Designing a minibinder for a flax Bet v I/Major latex protein domain

An exposed β-strand poses a chemical problem: its backbone needs precisely placed hydrogen-bond partners, while the side chains around it mix nonpolar and polar surfaces. Such a strand, flanked by a helix and loops, forms the site on this target, a Bet v I/Major latex protein domain-containing protein from Linum. All structures and outcomes here are computed, and none comes from an experiment.

Target sequence: MAQLAKLEAAVAMKNPNKLMDFLKNNIQALPQLFPQLYKSVEIVGGGRQLATGSIISLSYYLPGTPTLMRGSVEVESMDEARKSIALNVIGGDGLKMFKSFRVKCEIDDEQPQLVKWSLEYDKASPSTPPADPYLEFYINLTAAIDVL

Starting 87-residue minibinder: MRERIYALLSEEAVRELLEEFGRAHYVGETPDRRVYVVTTPSGVRLLLNVEPDGLVAITVYDPGDDEEAVEREVRRLARFLERVLSR

The binder's first strand pairs with the target's strand, Arg4 bonding through its backbone to target Ala10, and Tyr6 to target Ala10 and Ala12. The binder's second helix lies against target Ala12 and the neighbouring loops. Substitutions are always in the binder, and each mutant is compared with the baseline, the best design so far.

1. What do G28E and E51K do in strands 2 and 4, where neither Gly28 nor Glu51 steadily touches the target? Prediction: The effect is large and positive, and this mutant becomes the baseline. Lys51 forms a salt bridge with target Glu136, Glu28 makes no lasting contact, and binder Arg75 loosens from target Gln111. Replacing charge repulsion with attraction plausibly helps, though the two substitutions are not tested separately.

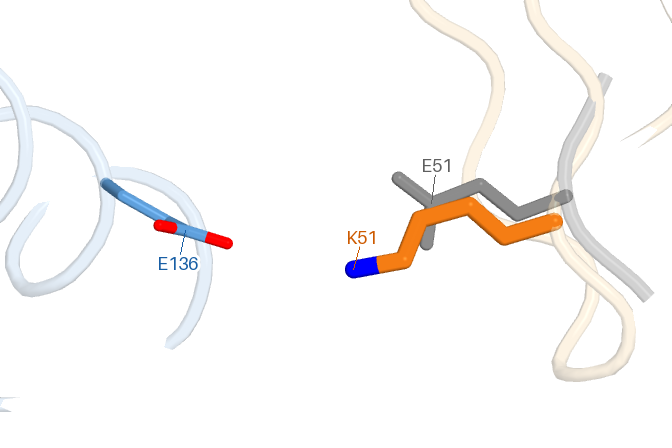
E51K is shown near target Glu136, with the old side chain gray, the new one orange and the target blue. Dashes in these pictures mark polar contacts in a single prediction; the text follows the consensus of the predictions, so the two can differ.

2. In strand 1, Tyr6 rests against target Ala9, Val11 and Ile139, and Leu8 grazes target Val147. How do Y6L and L8V fare? Prediction: The effect is strongly negative. The mutant has no reliable modelled placement, so its contacts are unknown. The smaller side chains may leave too little packing to support the strand pairing.

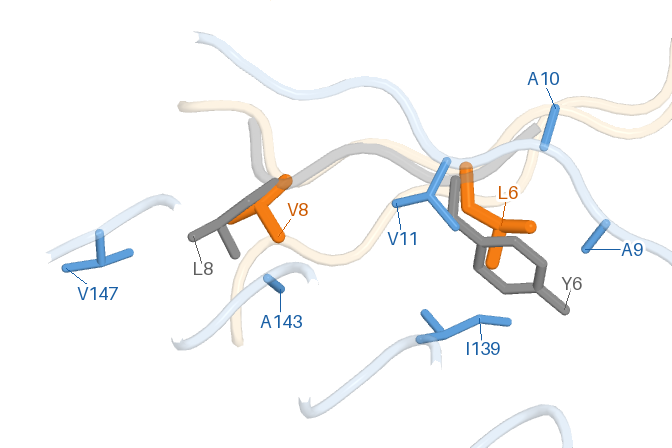
Y6L and L8V appear with target Ala9, Val11, Ile139 and Val147.

3. What follows from L55F and A78V? Leu55, in strand 5, contacts target Ile139; Ala78, in helix 2, meets target Gln111 and Leu114 and has a backbone hydrogen bond to target Gln113. Prediction: A large negative effect follows. Phe55 only skims target Ile139 and Asn140. Val78 keeps its packing but loses the hydrogen bond, and binder Arg4 loses its bond to target Ala10. Extra bulk may push the partners out of alignment.

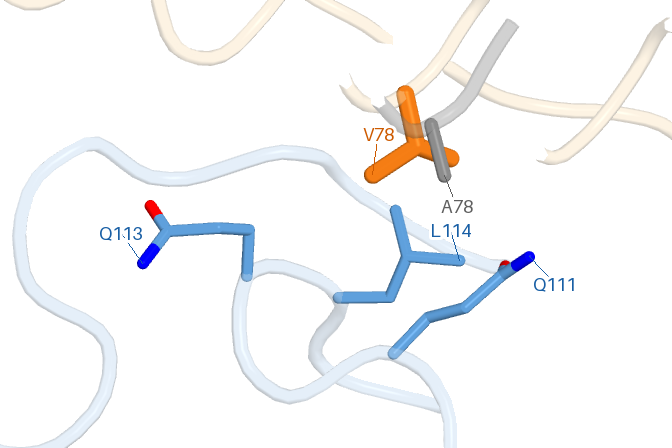
A78V is drawn with target Gln111, Gln113 and Leu114.

4. Do V27L and T39V matter, in strands 2 and 3, where Val27 and Thr39 have no regular target contact? Prediction: The effect is neutral, and the baseline stays. Neither new side chain engages the target, which fits the lack of change.

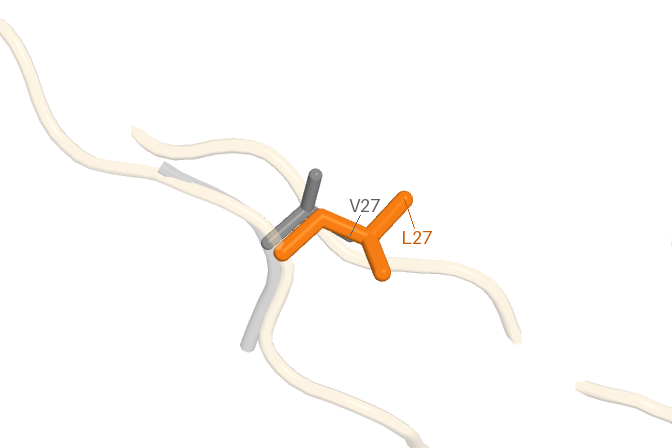
V27L is shown with no target residue close enough to draw.

5. On helix 2, Arg75 brushes target Gln111 and Arg79 brushes target Gln113. What if R75F and R79L make both nonpolar? Prediction: The effect is negative. Phe75 settles against target Gln111, while Leu79 finds no consistent partner. The arginines may better suit the polar surroundings, which include the acidic target Glu110.

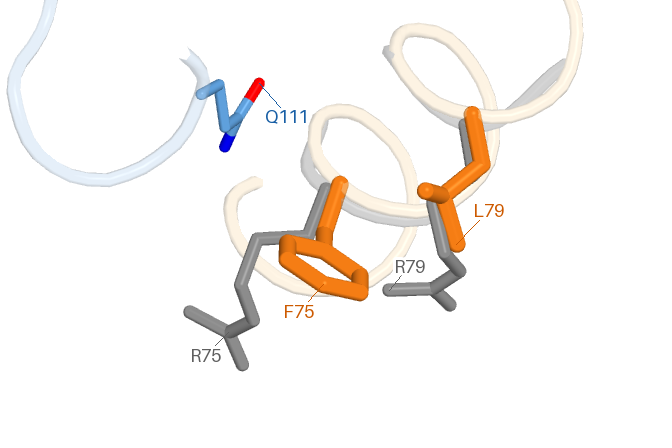
R75F and R79L appear with target Gln111.

6. What comes of shortening two side chains with A57G and E82A? Ala57, in strand 5, has no stable target contact; Glu82, in helix 2, leans on target Gln113. Prediction: The effect is positive, and both substitutions enter the baseline. Ala82 still meets Gln113, Gly57 stays out of contact, and binder Ile5 loses its packing against target Leu114. Alanine may supply the contact without the cost of partly burying a charge, but Gly57 could also contribute.

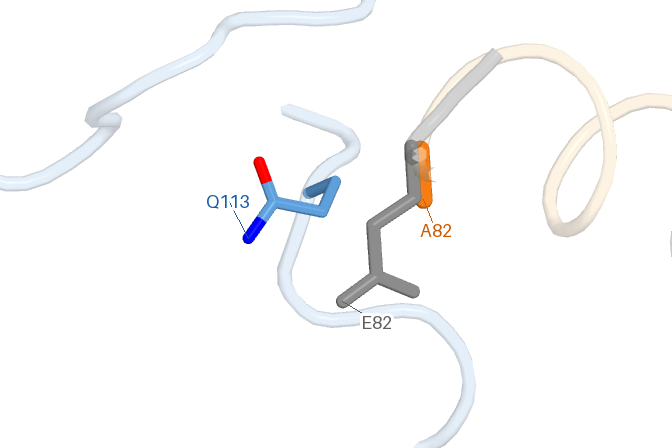
E82A is shown beside target Gln113.

7. Arg4 now lies against target Ala9 as well as bonding to Ala10, and Leu81 in helix 2 covers target Ala12. How does the design respond to R4L and L81V? Prediction: The effect is strongly negative. Leu4 retains only the backbone bond, Val81 hardly reaches Ala12, and binder Ala78 parts from target Leu114. Thinner packing along the target strand is a likely cause.

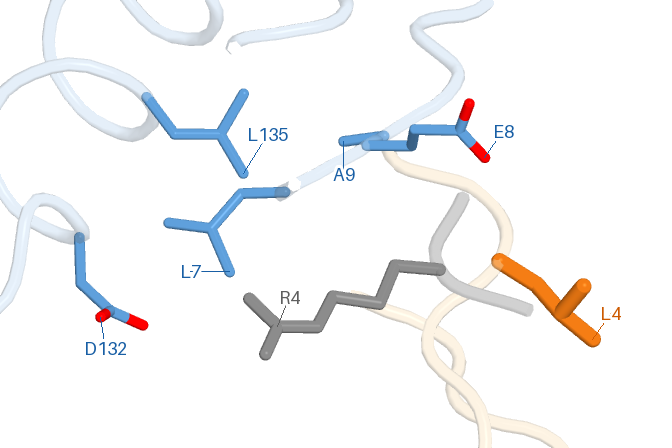
R4L appears with target Glu8, Ala9, Asp132 and Leu135.

8. What about R4F, at the same contact with target Ala9 and Ala10, together with R23L in strand 2, where Arg23 has no steady partner? Prediction: The effect comes out negative. Phe4 preserves both interactions and Leu23 adds none, so the contacts do not explain it. Losing positive charge near target Glu8 and Asp132 is one possibility.

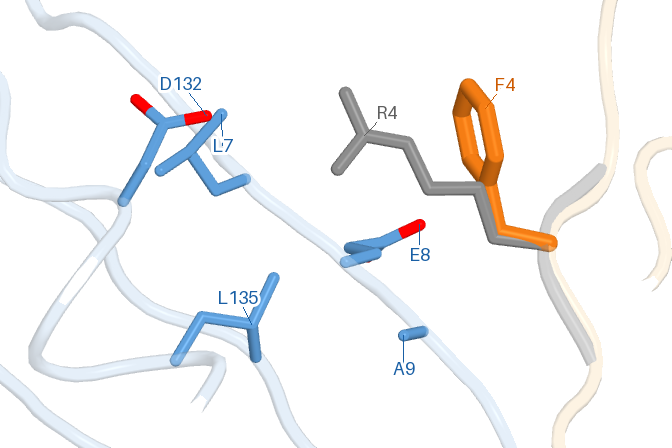
R4F is drawn with target Glu8, Ala9, Asp132 and Leu135.

9. Leu8 lightly touches target Val147, while Leu85 in helix 2 spans target Ala12, Met13 and Lys14. Where do L8M and L85N lead? Prediction: They have a negative effect. Met8 gains packing against target Ala143, but Asn85 holds only Lys14. The small polar amide probably covers this stretch less well than leucine.

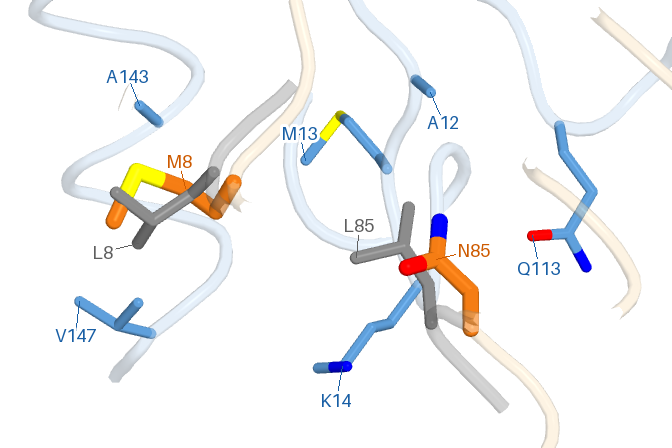
L85N and L8M appear with target Ala12, Met13, Lys14, Ala143 and Val147.

10. What happens with Y6F, which removes a hydroxyl from the ring on target Ala9, Val11 and Ile139, and L85R, which replaces the leucine over target Ala12 to Lys14? Prediction: The net effect is negative. Phe6 keeps tyrosine's contacts. Arg85 meets target Ala12, makes a backbone hydrogen bond with Lys14 and forms a salt bridge with Asp146, while binder Leu8 gains target Ala143. However, packing is lost against target Met13 and Lys14, and from binder Ala78 and Ala82 to target Leu114 and Gln113. The new polar bonds may not repay these losses.

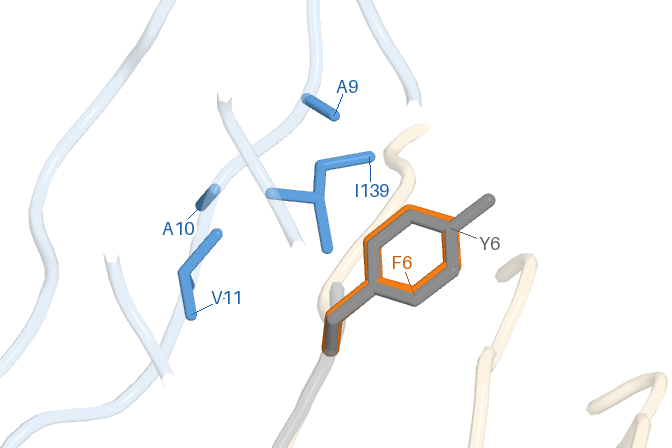
Y6F is shown with target Ala9, Ala10, Val11 and Ile139.

11. Glu3 in strand 1, Leu47 in strand 4 and Glu73 in helix 2 all lack persistent target contacts. What do E3V, L47E and E73A bring? Prediction: The effect is positive, and all three are carried forward. None of the new residues engages the target, so contacts offer no explanation. Valine favors strands and alanine favors helices, which might steady the binder's fold.

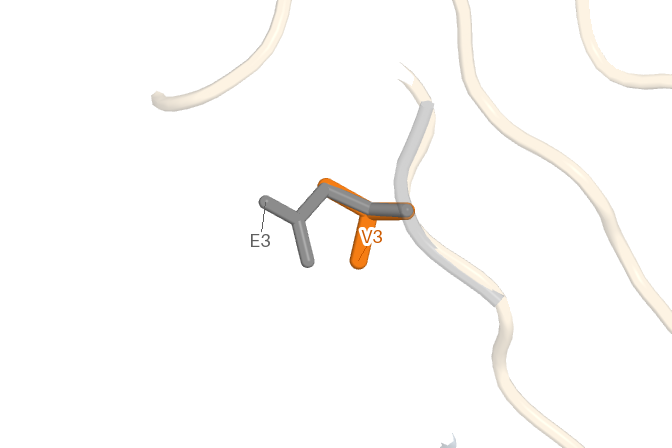
E3V is shown with no target residue within drawing range.

12. How do L81Y and A82T perform where Leu81 meets target Ala12 and Ala82 meets target Gln113? Prediction: Their effect is negative. Both contacts survive and binder Ile5 gains target Ala10, but binder Ala78 loses target Leu114. The larger side chains may shift how the helix sits.

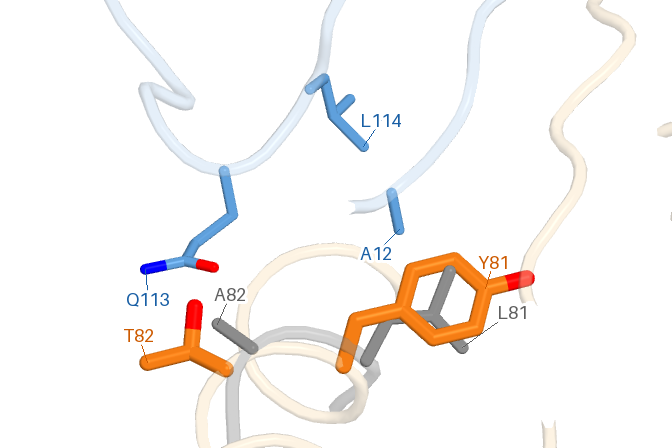
L81Y and A82T appear with target Ala12, Gln113 and Leu114.

13. What results from R4K, L55T and A78L? Arg4 contacts target Ala9 and Ala10, Leu55 now just grazes target Ile139, Asn140 and Ala143, and Ala78 sits against target Gln111 and Leu114. Prediction: The effect is large and negative. Lys4 scarcely reaches Ala10, Thr55 remains marginal, and binder Ala82 leaves target Gln113. Leu78 keeps both partners, and binder Lys51 regains its bridge to target Glu136, which is not steady in the baseline. As in mutant 3, bulk at position 78 may disturb the strand pairing.

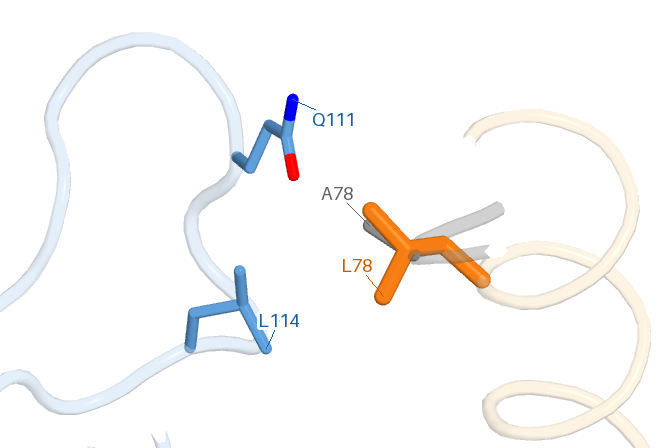
A78L is drawn with target Gln111 and Leu114.

14. With Arg4 on target Ala9 and Ala10, and Leu81 on target Ala12, what do R4N and L81W change? Prediction: A strongly negative effect results. Asn4 keeps only the backbone bond, while Trp81 still covers Ala12. Binder Leu55 gains target Ile139, but binder Ala78 loses target Leu114, and binder Ala82 trades packing against target Gln113 for a backbone hydrogen bond. Tryptophan may displace the helix while asparagine leaves Ala9 uncovered.

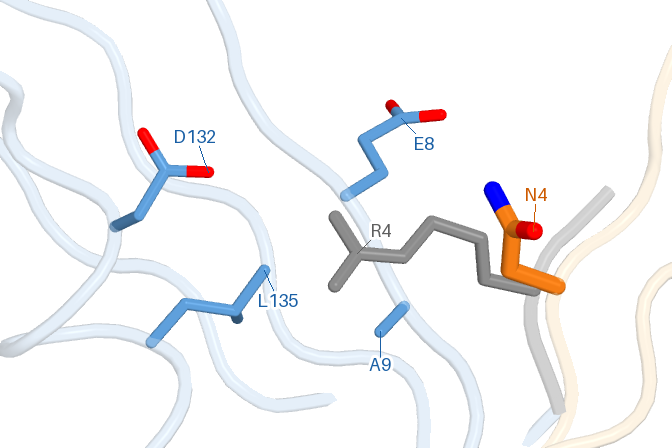
R4N appears with target Glu8, Ala9, Asp132 and Leu135.

15. Ala78 faces target Gln111 and Leu114, and Ala82 faces target Gln113. What if both grow, through A78L and A82L? Prediction: The effect is heavily negative. Leu78 retains its neighbours, but Leu82 has no lasting contact, binder Leu81 loses target Ala12, and binder Leu85 loses target Met13. The leucines seem to prop the end of the helix away from the target.

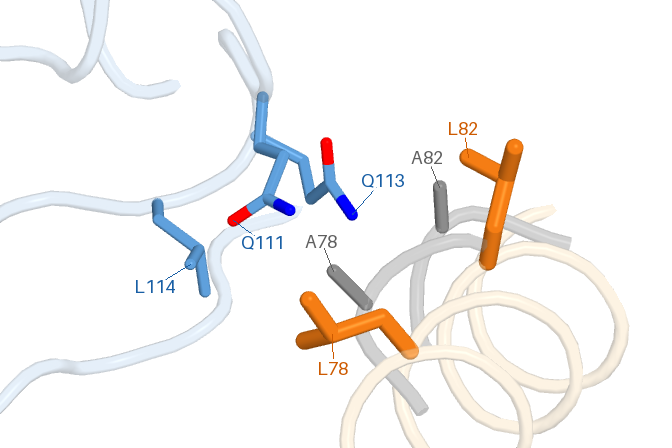
A78L and A82L are shown with target Gln111, Gln113 and Leu114.

16. How does strand 1 take R4K, I5V and Y6W? Arg4 lies on target Ala9, Ile5 again on target Leu114, and Tyr6 on target Ala9, Val11 and Ile139. Prediction: The effect is negative. The backbone bonds persist, but neither Lys4 nor Trp6 covers Ala9, and Val5 only brushes target Ala10 and Leu114. This looser fit apparently outweighs the links gained from binder Lys51 and Leu55 to target Glu136 and Ile139.

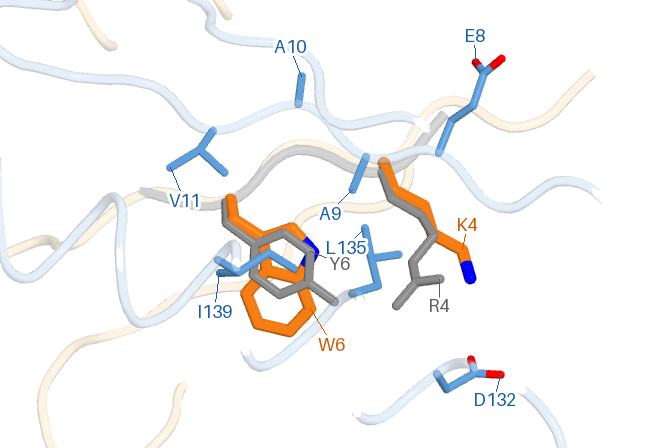
Y6W and R4K appear with target Glu8, Ala9, Val11, Asp132 and Ile139.

17. What do R4K, L55I and R75Q do, given that Arg4 contacts target Ala9 and Ala10, Leu55 skims the target helix, and Arg75 now rests on target Glu110? Prediction: Together they have a negative effect. Ile55 packs against target Asn140 and Ala143, and binder Lys51 bridges to target Glu136. Yet Lys4 keeps only its backbone bond, and Gln75 merely grazes target Gln111. The arginine contacts may be worth more than those gained.

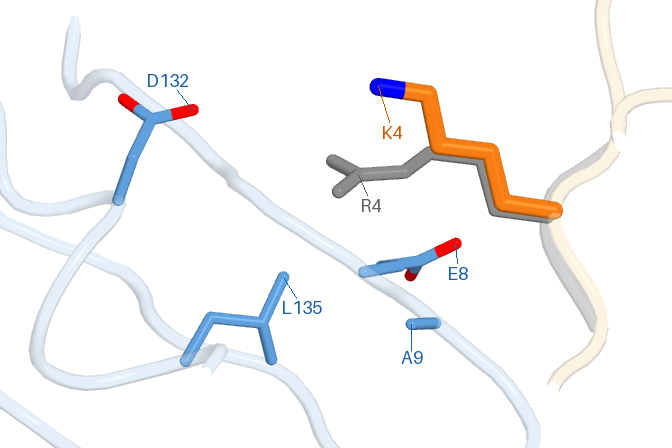
R4K is drawn with target Glu8, Ala9, Asp132 and Leu135.

The best design overall is mutant 11, carrying E3V, G28E, L47E, E51K, A57G, E73A and E82A. Its predicted improvement over the start is large, and its interface is modelled with confidence.

Final sequence: MRVRIYALLSEEAVRELLEEFGRAHYVEETPDRRVYVVTTPSGVRLELNVKPDGLVGITVYDPGDDEEAVERAVRRLARFLARVLSR

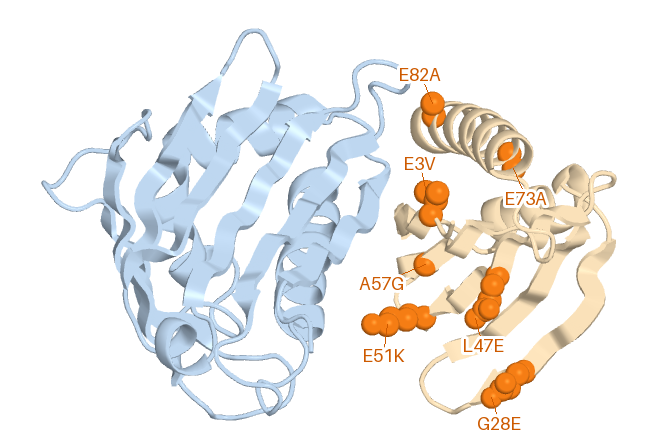
The final complex shows the target in pale blue and the binder in pale orange, with side chains that differ from the start as orange spheres.

For this target, the predictions favor a binder strand hydrogen-bonded to target Ala10 and Ala12. On that strand they prefer arginine at position 4 over target Ala9, isoleucine at 5 against target Leu114, and a tyrosine-sized ring at 6 across target Ala9, Val11 and Ile139. On the binder helix they prefer arginine at 75 beside target Glu110, small alanines at 78 and 82 against target Gln111, Gln113 and Leu114, and leucines at 81 and 85 over target Ala12 to Lys14. Lysine at binder position 51 appears to suit target Glu136, although that salt bridge comes and goes.

Because every mutant combines substitutions, these individual preferences remain inferences. The predictions disfavor added bulk at binder positions 78 and 82, resizing Leu81, polar residues at 85 and every replacement tried for Arg4. They also weigh against gaining a new contact at the expense of close packing along the target strand.